A binder for this site has to satisfy several kinds of chemistry at once. The surface is built from neighbouring strands and the loops beside them, and it mixes acidic side chains, an arginine, a histidine, a few greasy residues and several glycines that offer little but backbone. Greasy contacts must be made without stranding any charge, and charges must meet their opposites.

The target is RNA pyrophosphohydrolase from Sulfuracidifex, and the binder is a 64-residue helical minibinder. Structures and outcomes alike are computed, not measured: each verdict reflects how good the modelled interface looks, not an affinity from the laboratory.

Target sequence: MNDYRRTCLAIVRKKGEFLMFLKKKGLGEGYYNFPGGKVEKGEKPCECAVRELKEETCLNGEELEKVGEITYRLDDGEISQMSIYEIKKYNGELCESDEGRPLWVKEIPLDKMWEDDKVWIPMVMSGKKVKCEFLFSSDWKQYHGGECKEASF
Starting binder: QSLPTEERKKEVIRRAREQLEEAEAAGDGERAERARRAFLEILRYVQEDNVDRAYQVLEEALRQ

The predicted pose of the binder on its target:
Amino acid sequence: MNDYRRTCLAIVRKKGEFLMFLKKKGLGEGYYNFPGGKVEKGEKPCECAVRELKEETCLNGEELEKVGEITYRLDDGEISQMSIYEIKKYNGELCESDEGRPLWVKEIPLDKMWEDDKVWIPMVMSGKKVKCEFLFSSDWKQYHGGECKEASF
Amino acid sequence: QSLPTEERKKEVIRRAREQLEEAEAAGDGERAERARRAFLEILRYVQEDNVDRAYQVLEEALRQ
Repeated sequence: MNDYRRTCLAIVRKKGEFLMFLKKKGLGEGYYNFPGGKVEKGEKPCECAVRELKEETCLNGEELEKVGEITYRLDDGEISQMSIYEIKKYNGELCESDEGRPLWVKEIPLDKMWEDDKVWIPMVMSGKKVKCEFLFSSDWKQYHGGECKEASF
Repeated sequence: QSLPTEERKKEVIRRAREQLEEAEAAGDGERAERARRAFLEILRYVQEDNVDRAYQVLEEALRQ
């Protein structure tokens, strides 16, 4: 059985806008991301998406649809797998925290996001579900490319 | 005379990484694309514990 890190993302849309999270501290400070984080021991990726959405934005996700799965392969052989969910229904009011500020944006700021986001985000936003494989250096600083294919879940 | 399995995994990964880095440094986009695809295939075989197949991919890439 392969031992690898698992993460989750939550995509929330509202009348042509997208919920983003602007990181205030730590790794990725100043970057925009979708809400998300590390899948905890004993937690399913879909549970991770709901938990991280609540922790980072105070929204309660109620209906989820898996729209993506990304395998990150590092150049030292390590693997990280990210599961991407669209939140179909939610309730609650946005809140701000020490870690970051949630905000609605009309245009996803790809130039202030990770390099692979430029590949998979346009596909997902066009209504596709994707499986992707991307290669990064082990410190994540160098993007070596990759591919996405349309998939079903 | 073969290396232990974990050392063979590290070696094939290192050599694949070097091929990609050399192609990128040379500015040879087509060579870099081939090296990247080979490296991803090697990494998939390594994940599956199929080190022999990973080496076959590396050796074939080197012959080009």

In the starting model, helices 1 and 2 of the binder face the target. On helix 1, I13 rests on target D76, R17 hydrogen-bonds to the backbone of D75, L20 sits against H144, and E24 hydrogen-bonds to Q142 and H144. E21 lies near D75, a pairing of like charges. On helix 2, R36 lies over G145, F39 touches D75 and L135, L40 covers R73, E133 and L135, and L43 leans on R73. R44 forms a salt bridge with E133, while Q47 hydrogen-bonds to R73 and touches I79. This design is the first baseline.

The first round makes three substitutions together: R17Y, R36Q and F39M. They alter the contacts with D75, G145 and L135 described above. Computed binding goes down by a large margin, and the baseline stands. The model finds no dependable placement for the variant, so no new contacts can be read. Two positive charges vanish from a surface rich in acids, which may contribute, but the three changes cannot be separated.

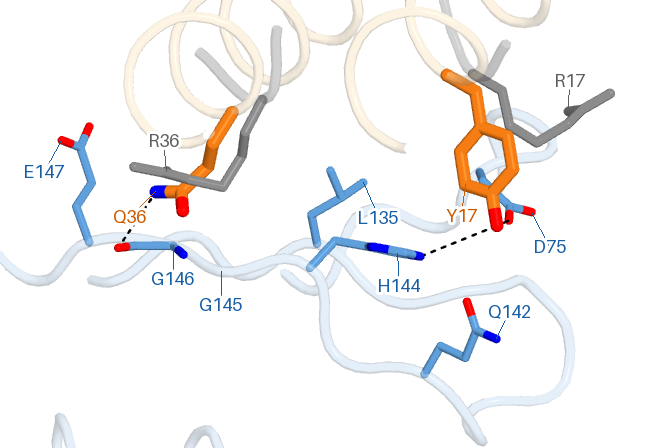
Binder substitutions R17Y and R36Q near target residues D75, H144, G145 and E147, with the old side chains in gray, the new ones in orange and the target's residues in blue. Dashes in these pictures mark polar contacts in a single prediction; the text counts only contacts that most of the models share.

Next comes a single substitution, F39->L, at the helix 2 position that touches D75 and L135. The variant is predicted to bind far more weakly, so the baseline is kept. Its pose is again unreliable. Leucine is smaller than phenylalanine and lacks the ring, but it is still greasy, and the contacts alone do not explain so large a drop.

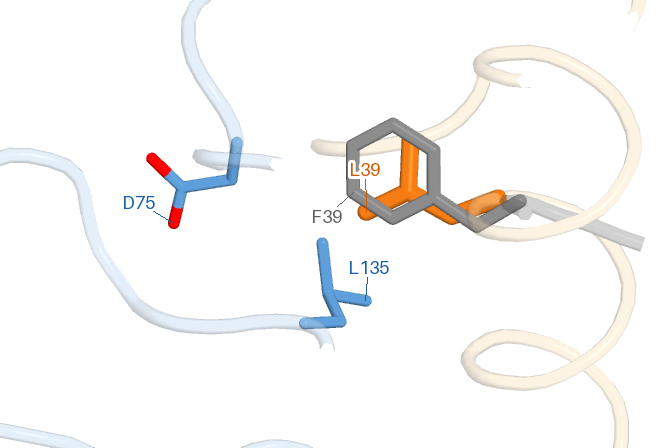
Binder substitution F39L beside target residues D75 and L135.

Round three turns to L43, which leans on R73 of the target, and makes it acidic: L43->E. On paper, a negative charge should welcome an arginine. The modelled interface deteriorates badly, however, and the baseline does not change. With no trustworthy pose, the cause stays open; perhaps a longer, charged chain costs more here than its attraction to R73 returns.

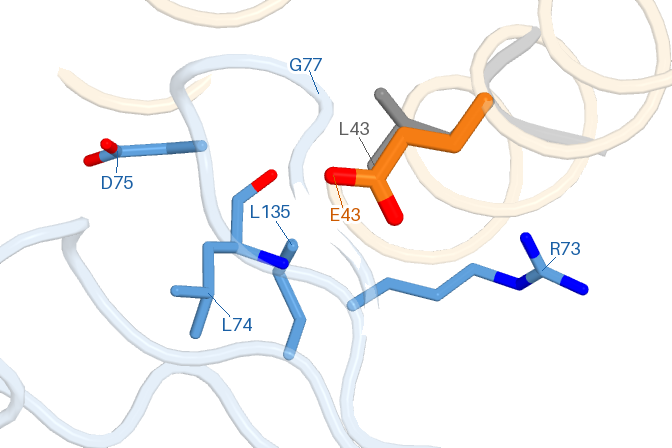
Binder substitution L43E, laid onto the earlier design's pose, near target residues R73, L74 and L135.

Round four substitutes L40->F. The leucine covers R73, E133 and L135, and phenylalanine keeps the greasy character while adding a bulky ring. Predicted affinity is lower, though the fall is less severe than in the earlier rounds, and the baseline holds. The model gives no firm placement; the likeliest reading is that the rigid ring is hard to accommodate.

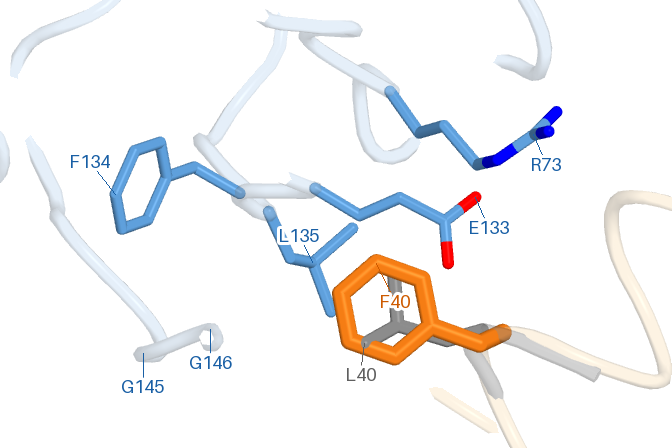
Binder substitution L40F near target residues R73, E133, F134 and L135.

Round five returns to position 43 with L43->Q, polar but uncharged, again in place of a leucine resting on R73. This too is expected to be a much weaker binder, and the baseline remains. No reliable pose emerges. Since glutamine carries no charge, charge alone cannot account for the trouble at this position; a long polar chain may simply suit it poorly.

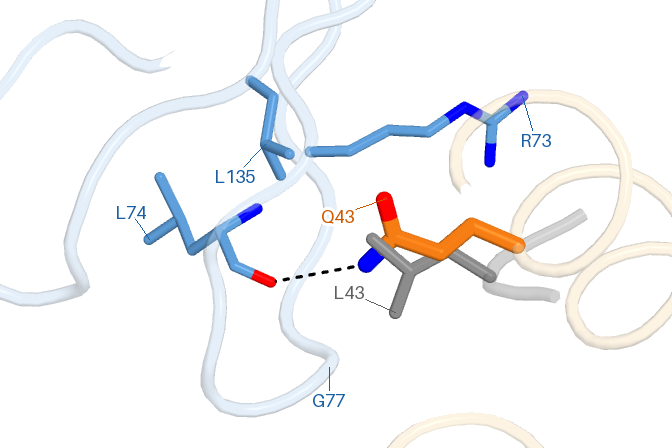
Binder substitution L43Q near target residues R73, L74 and L135.

Round six pairs I13->F with L43->S. The isoleucine touches D76, and the leucine touches R73. Computed binding goes up, and the double variant becomes the new baseline. F13 now reaches G77 as well as D76. S43 still touches R73 and also hydrogen-bonds to it, through both its side chain and its backbone. Elsewhere F39 gains L74, while L40 loses E133. A broader aromatic and a compact polar group plausibly suit these two spots, but the round does not show which substitution matters more.

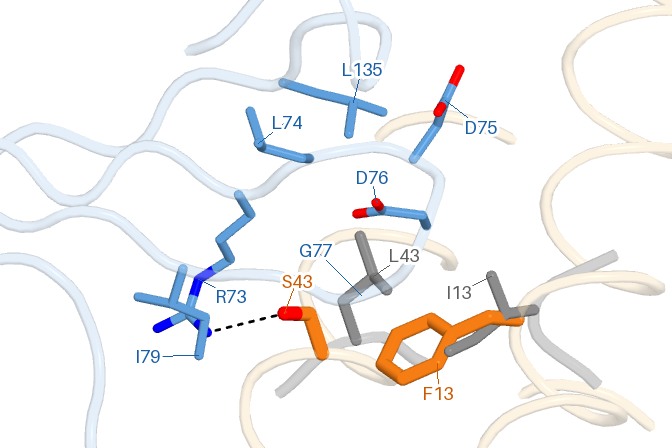
Binder substitutions I13F and L43S near target residues R73, D76 and G77.

Round seven combines E24->R, L40->M and Q56->E. In the baseline, E24 hydrogen-bonds to Q142 and H144, L40 now touches only R73, and Q56 on helix 3 has no steady contact with the target. The modelled interface improves, and this variant is carried forward. R24 gives up those hydrogen bonds but rests on H144. M40 spreads over R73, E133, F134 and L135, and R36 gains a salt bridge with E147. R44 now sits close to R73, a like charge. Methionine's long, flexible, greasy chain probably helps coverage, though the credit cannot be divided with certainty.

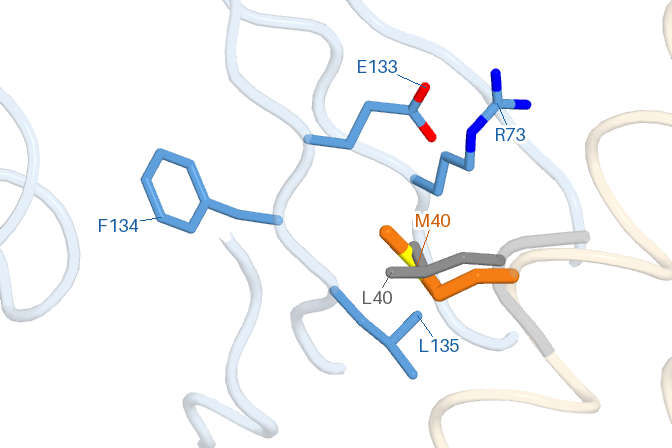
Binder substitution L40M near target residues R73, E133, F134 and L135.

Round eight tries F13->L, R37->Y and S43->Q. F13 covers D76 and G77, R37 forms a salt bridge with E147, and S43 hydrogen-bonds to R73. The triple variant is predicted to bind much more weakly, leaving the baseline in place. Its pose cannot be trusted. Losing the positive partner of E147 may hurt, and glutamine at 43 also fared badly alone in the starting design, but this round isolates neither effect.

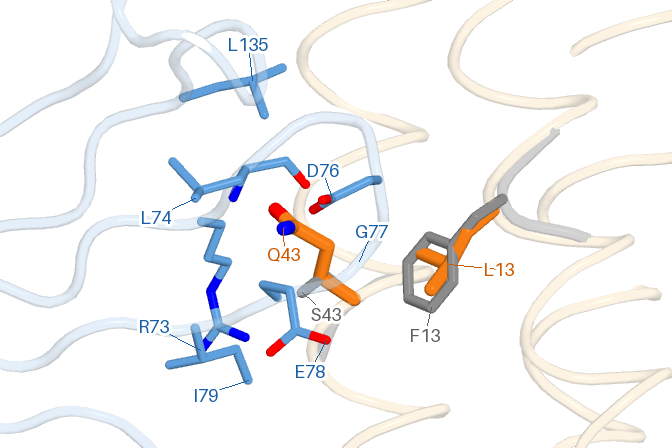
Binder substitutions F13L and S43Q, laid onto the earlier design's pose, near target residues R73, D76 and G77.

Round nine asks whether a large aromatic can replace the arginine that hydrogen-bonds to the backbone of D75: R17->W. Predicted affinity is lower, and the baseline stays. Yet W17 touches more of the target, reaching D75, L135, S137 and H144, and R24 gains a hydrogen bond to H144. Against this, R36 loses L135 and R44 loses R73. The extra area apparently does not repay the lost hydrogen bond and the lost positive charge beside D75.

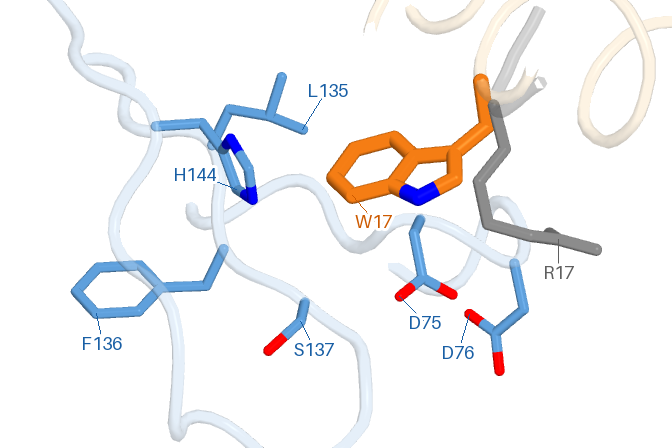
Binder substitution R17W near target residues D75, L135, S137 and H144.

Round ten makes F13->L by itself, at the position covering D76 and G77. The variant is expected to be a weaker binder, so the phenylalanine is retained. L13 still touches G77 but no longer D76. The smaller side chain, without an aromatic ring, seems to cover less of this edge.

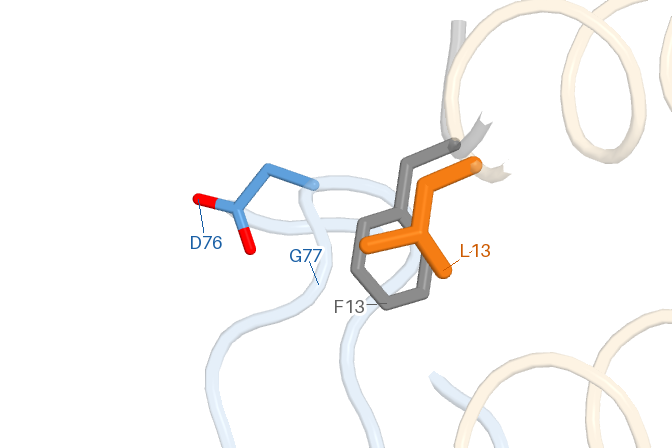
Binder substitution F13L beside target residues D76 and G77.

Round eleven brings F13->Q, M40->Y and Q47->I together. F13 covers D76 and G77, M40 spans R73 to L135 along the strands, and Q47 hydrogen-bonds to R73 while touching I79. The modelled interface deteriorates severely, and the baseline survives. No dependable contacts can be read. The set removes a greasy ring, a flexible chain and a polar partner for R73; any of these might matter, and the round cannot rank them.

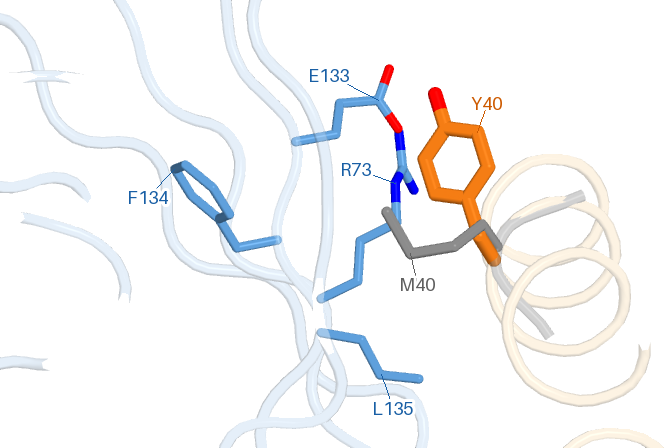
Binder substitution M40Y, laid onto the earlier design's pose, near target residues R73, E133, F134 and L135.

Round twelve puts an acid at the same helix 2 position: M40->D, replacing the chain that touches R73, E133, F134 and L135. Computed binding goes down steeply, with no reliable pose, and the baseline is unchanged. Aspartate is short and charged, so it probably forfeits the greasy contact with F134 and L135 and brings a negative charge towards E133.

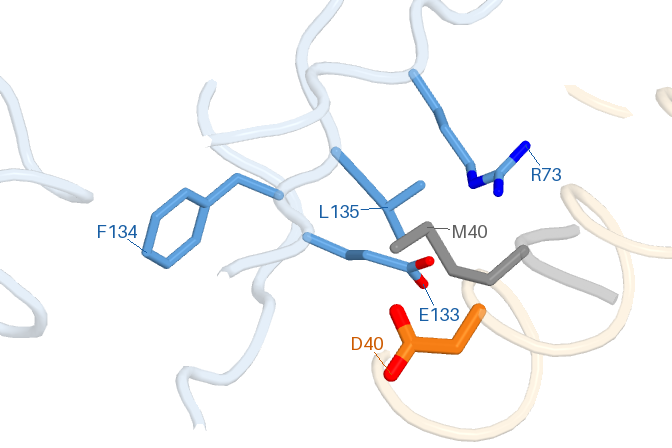
Binder substitution M40D near target residues R73, E133, F134 and L135.

Round thirteen replaces two arginines: R17->E and R36->L. R17 hydrogen-bonds to the backbone of D75; R36 touches L135, H144 and G145 and forms the salt bridge with E147. The pair is predicted to bind far more weakly, and the baseline persists. The pose is not dependable. An acid near D75 invites repulsion, and leucine cannot pair with E147, so both changes plausibly hurt, in unknown proportion.

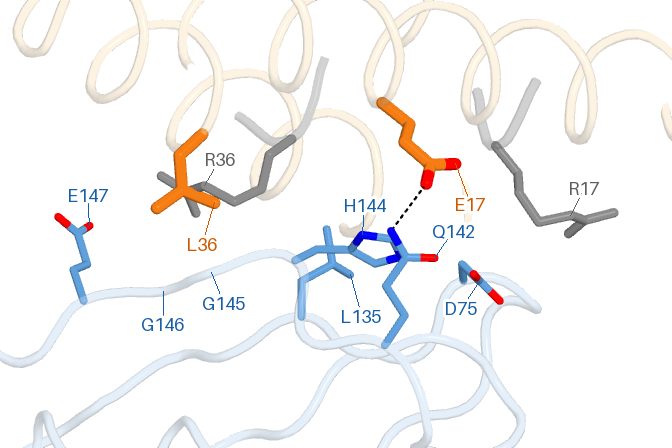
Binder substitutions R17E and R36L near target residues D75, H144, G145 and E147.

Round fourteen makes two tyrosines: R24->Y, where the arginine rests on H144, and R36->Y, at the salt bridge with E147. Predicted affinity is much lower, and the baseline holds. Here the contacts are readable. Y24 both touches and hydrogen-bonds to H144, and Y36 keeps H144 and G145, but the salt bridge is gone and F13 loses D76. The missing charge pair is a reasonable suspect, though the two substitutions are not separated.

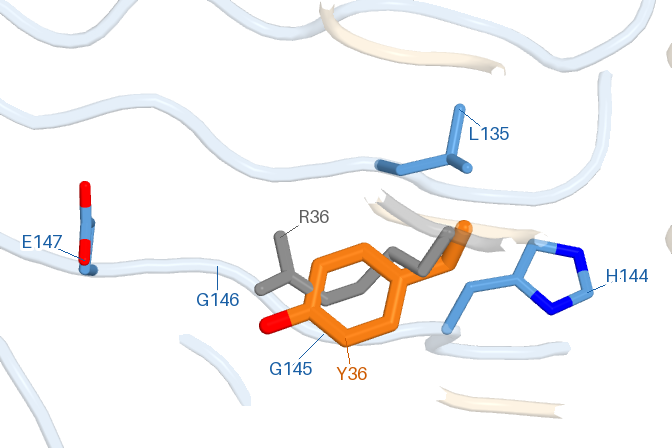
Binder substitution R36Y near target residues H144, G145 and E147.

Round fifteen tests F39->L again, now in the changed interface, where F39 touches L74, D75 and L135. This time the variant is predicted to bind more tightly, and it becomes the new baseline. L39 keeps D75 and L135 but loses L74. R24 gains a hydrogen bond to H144, while R36 and M40 lose L135 and R44 loses its contact with R73. With more contacts lost than gained, the list does not explain the improvement. The same substitution failed in the starting design, so its effect evidently depends on its neighbours.

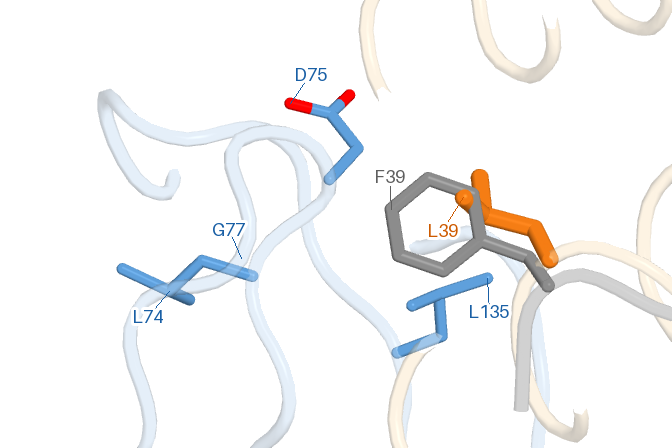
Binder substitution F39L, made in the later baseline, near target residues L74, D75 and L135.

Round sixteen moves to the rim with E48->A. The glutamate only grazes M1. Computed binding is essentially unchanged, and the baseline is kept. A48 has no steady contact with the target, which fits a side chain that was contributing little.

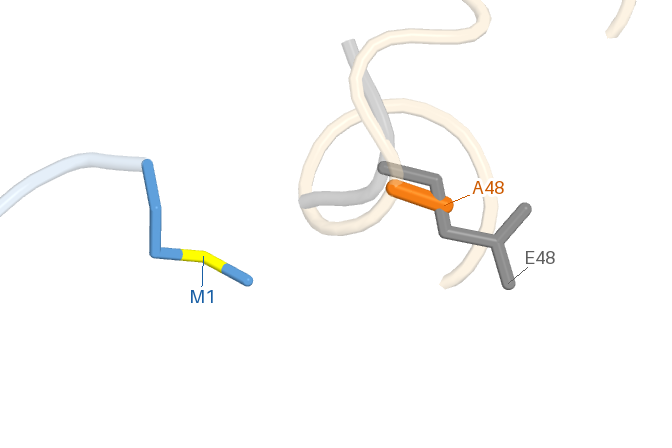
Binder substitution E48A near target residue M1.

Round seventeen keeps the charge at that position but shortens the chain: E48->D, again starting from a residue that just brushes M1. The modelled interface comes out about level, so the baseline stays. D48 makes no steady contact, and M40 loses its touch on R73, with no clear effect on the prediction.

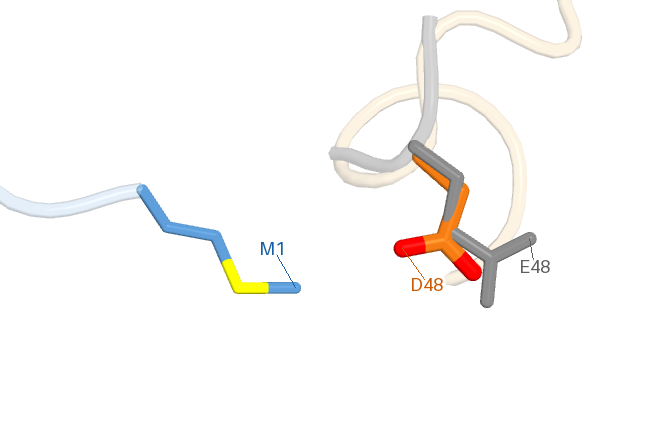
Binder substitution E48D near target residue M1.

Round eighteen pairs S2->Q, in the loop before helix 1, with G29->K, at the start of helix 2. Neither original residue has a steady contact with the target. Predicted affinity barely moves, and the baseline is retained. The new side chains do not touch the target either, so a flat result is unsurprising.

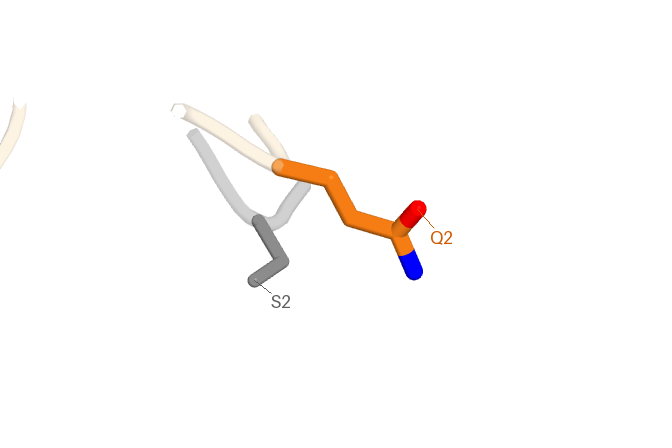
Binder substitution S2Q, with no target residue close enough to be drawn.

The best design overall is therefore the one from round fifteen, carrying I13F, E24R, F39L, L40M, L43S and Q56E. It is predicted to bind far more tightly than the starting design, and its modelled pose is confident.

Final binder: QSLPTEERKKEVFRRAREQLEEARAAGDGERAERARRALMEISRYVQEDNVDRAYEVLEEALRQ

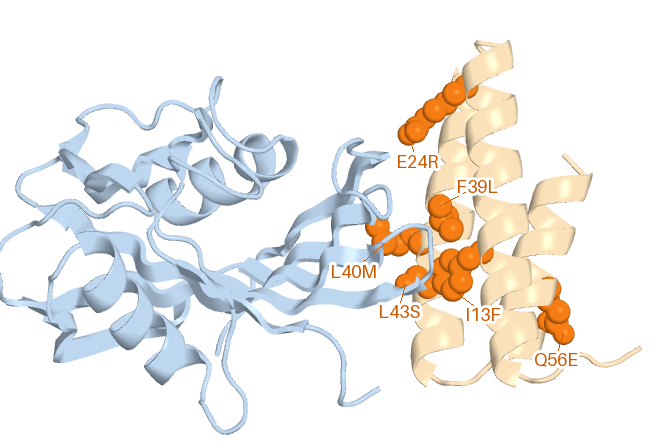
The whole final complex, with the target in pale blue, the binder in pale orange and the side chains that differ from the start as orange spheres.

What the predictions favor is a two-helix face with a distinct demand at each position. Position 13 wants a phenylalanine against D76 and G77; leucine alone is predicted to be weaker. Position 17 wants an arginine for D75: tryptophan alone costs predicted affinity, and tyrosine and glutamate appear only in combinations that fail. Arginine also looks right at 36, beside E147, although every replacement there came with other changes. Arginine at 24 suits H144 in the best design, with the same caution.

Position 40 wants a flexible, greasy chain such as methionine; phenylalanine in the starting design and aspartate later both lower the prediction on their own. Position 43 favors a small polar serine against R73, while the longer glutamate and glutamine do badly alone. Position 39 accepts leucine only once its surroundings have changed, so a substitution that fails in one design may deserve another try in a later one. R44, by E133, and Q47, by R73, also belong to the final interface, but neither was tested alone.

The things to avoid are acids facing D75 or E133, the loss of positive charge near E147, and bulky rings at 40. Positions 2, 29 and 48 matter little to the predicted interface, which leaves them free to serve other needs.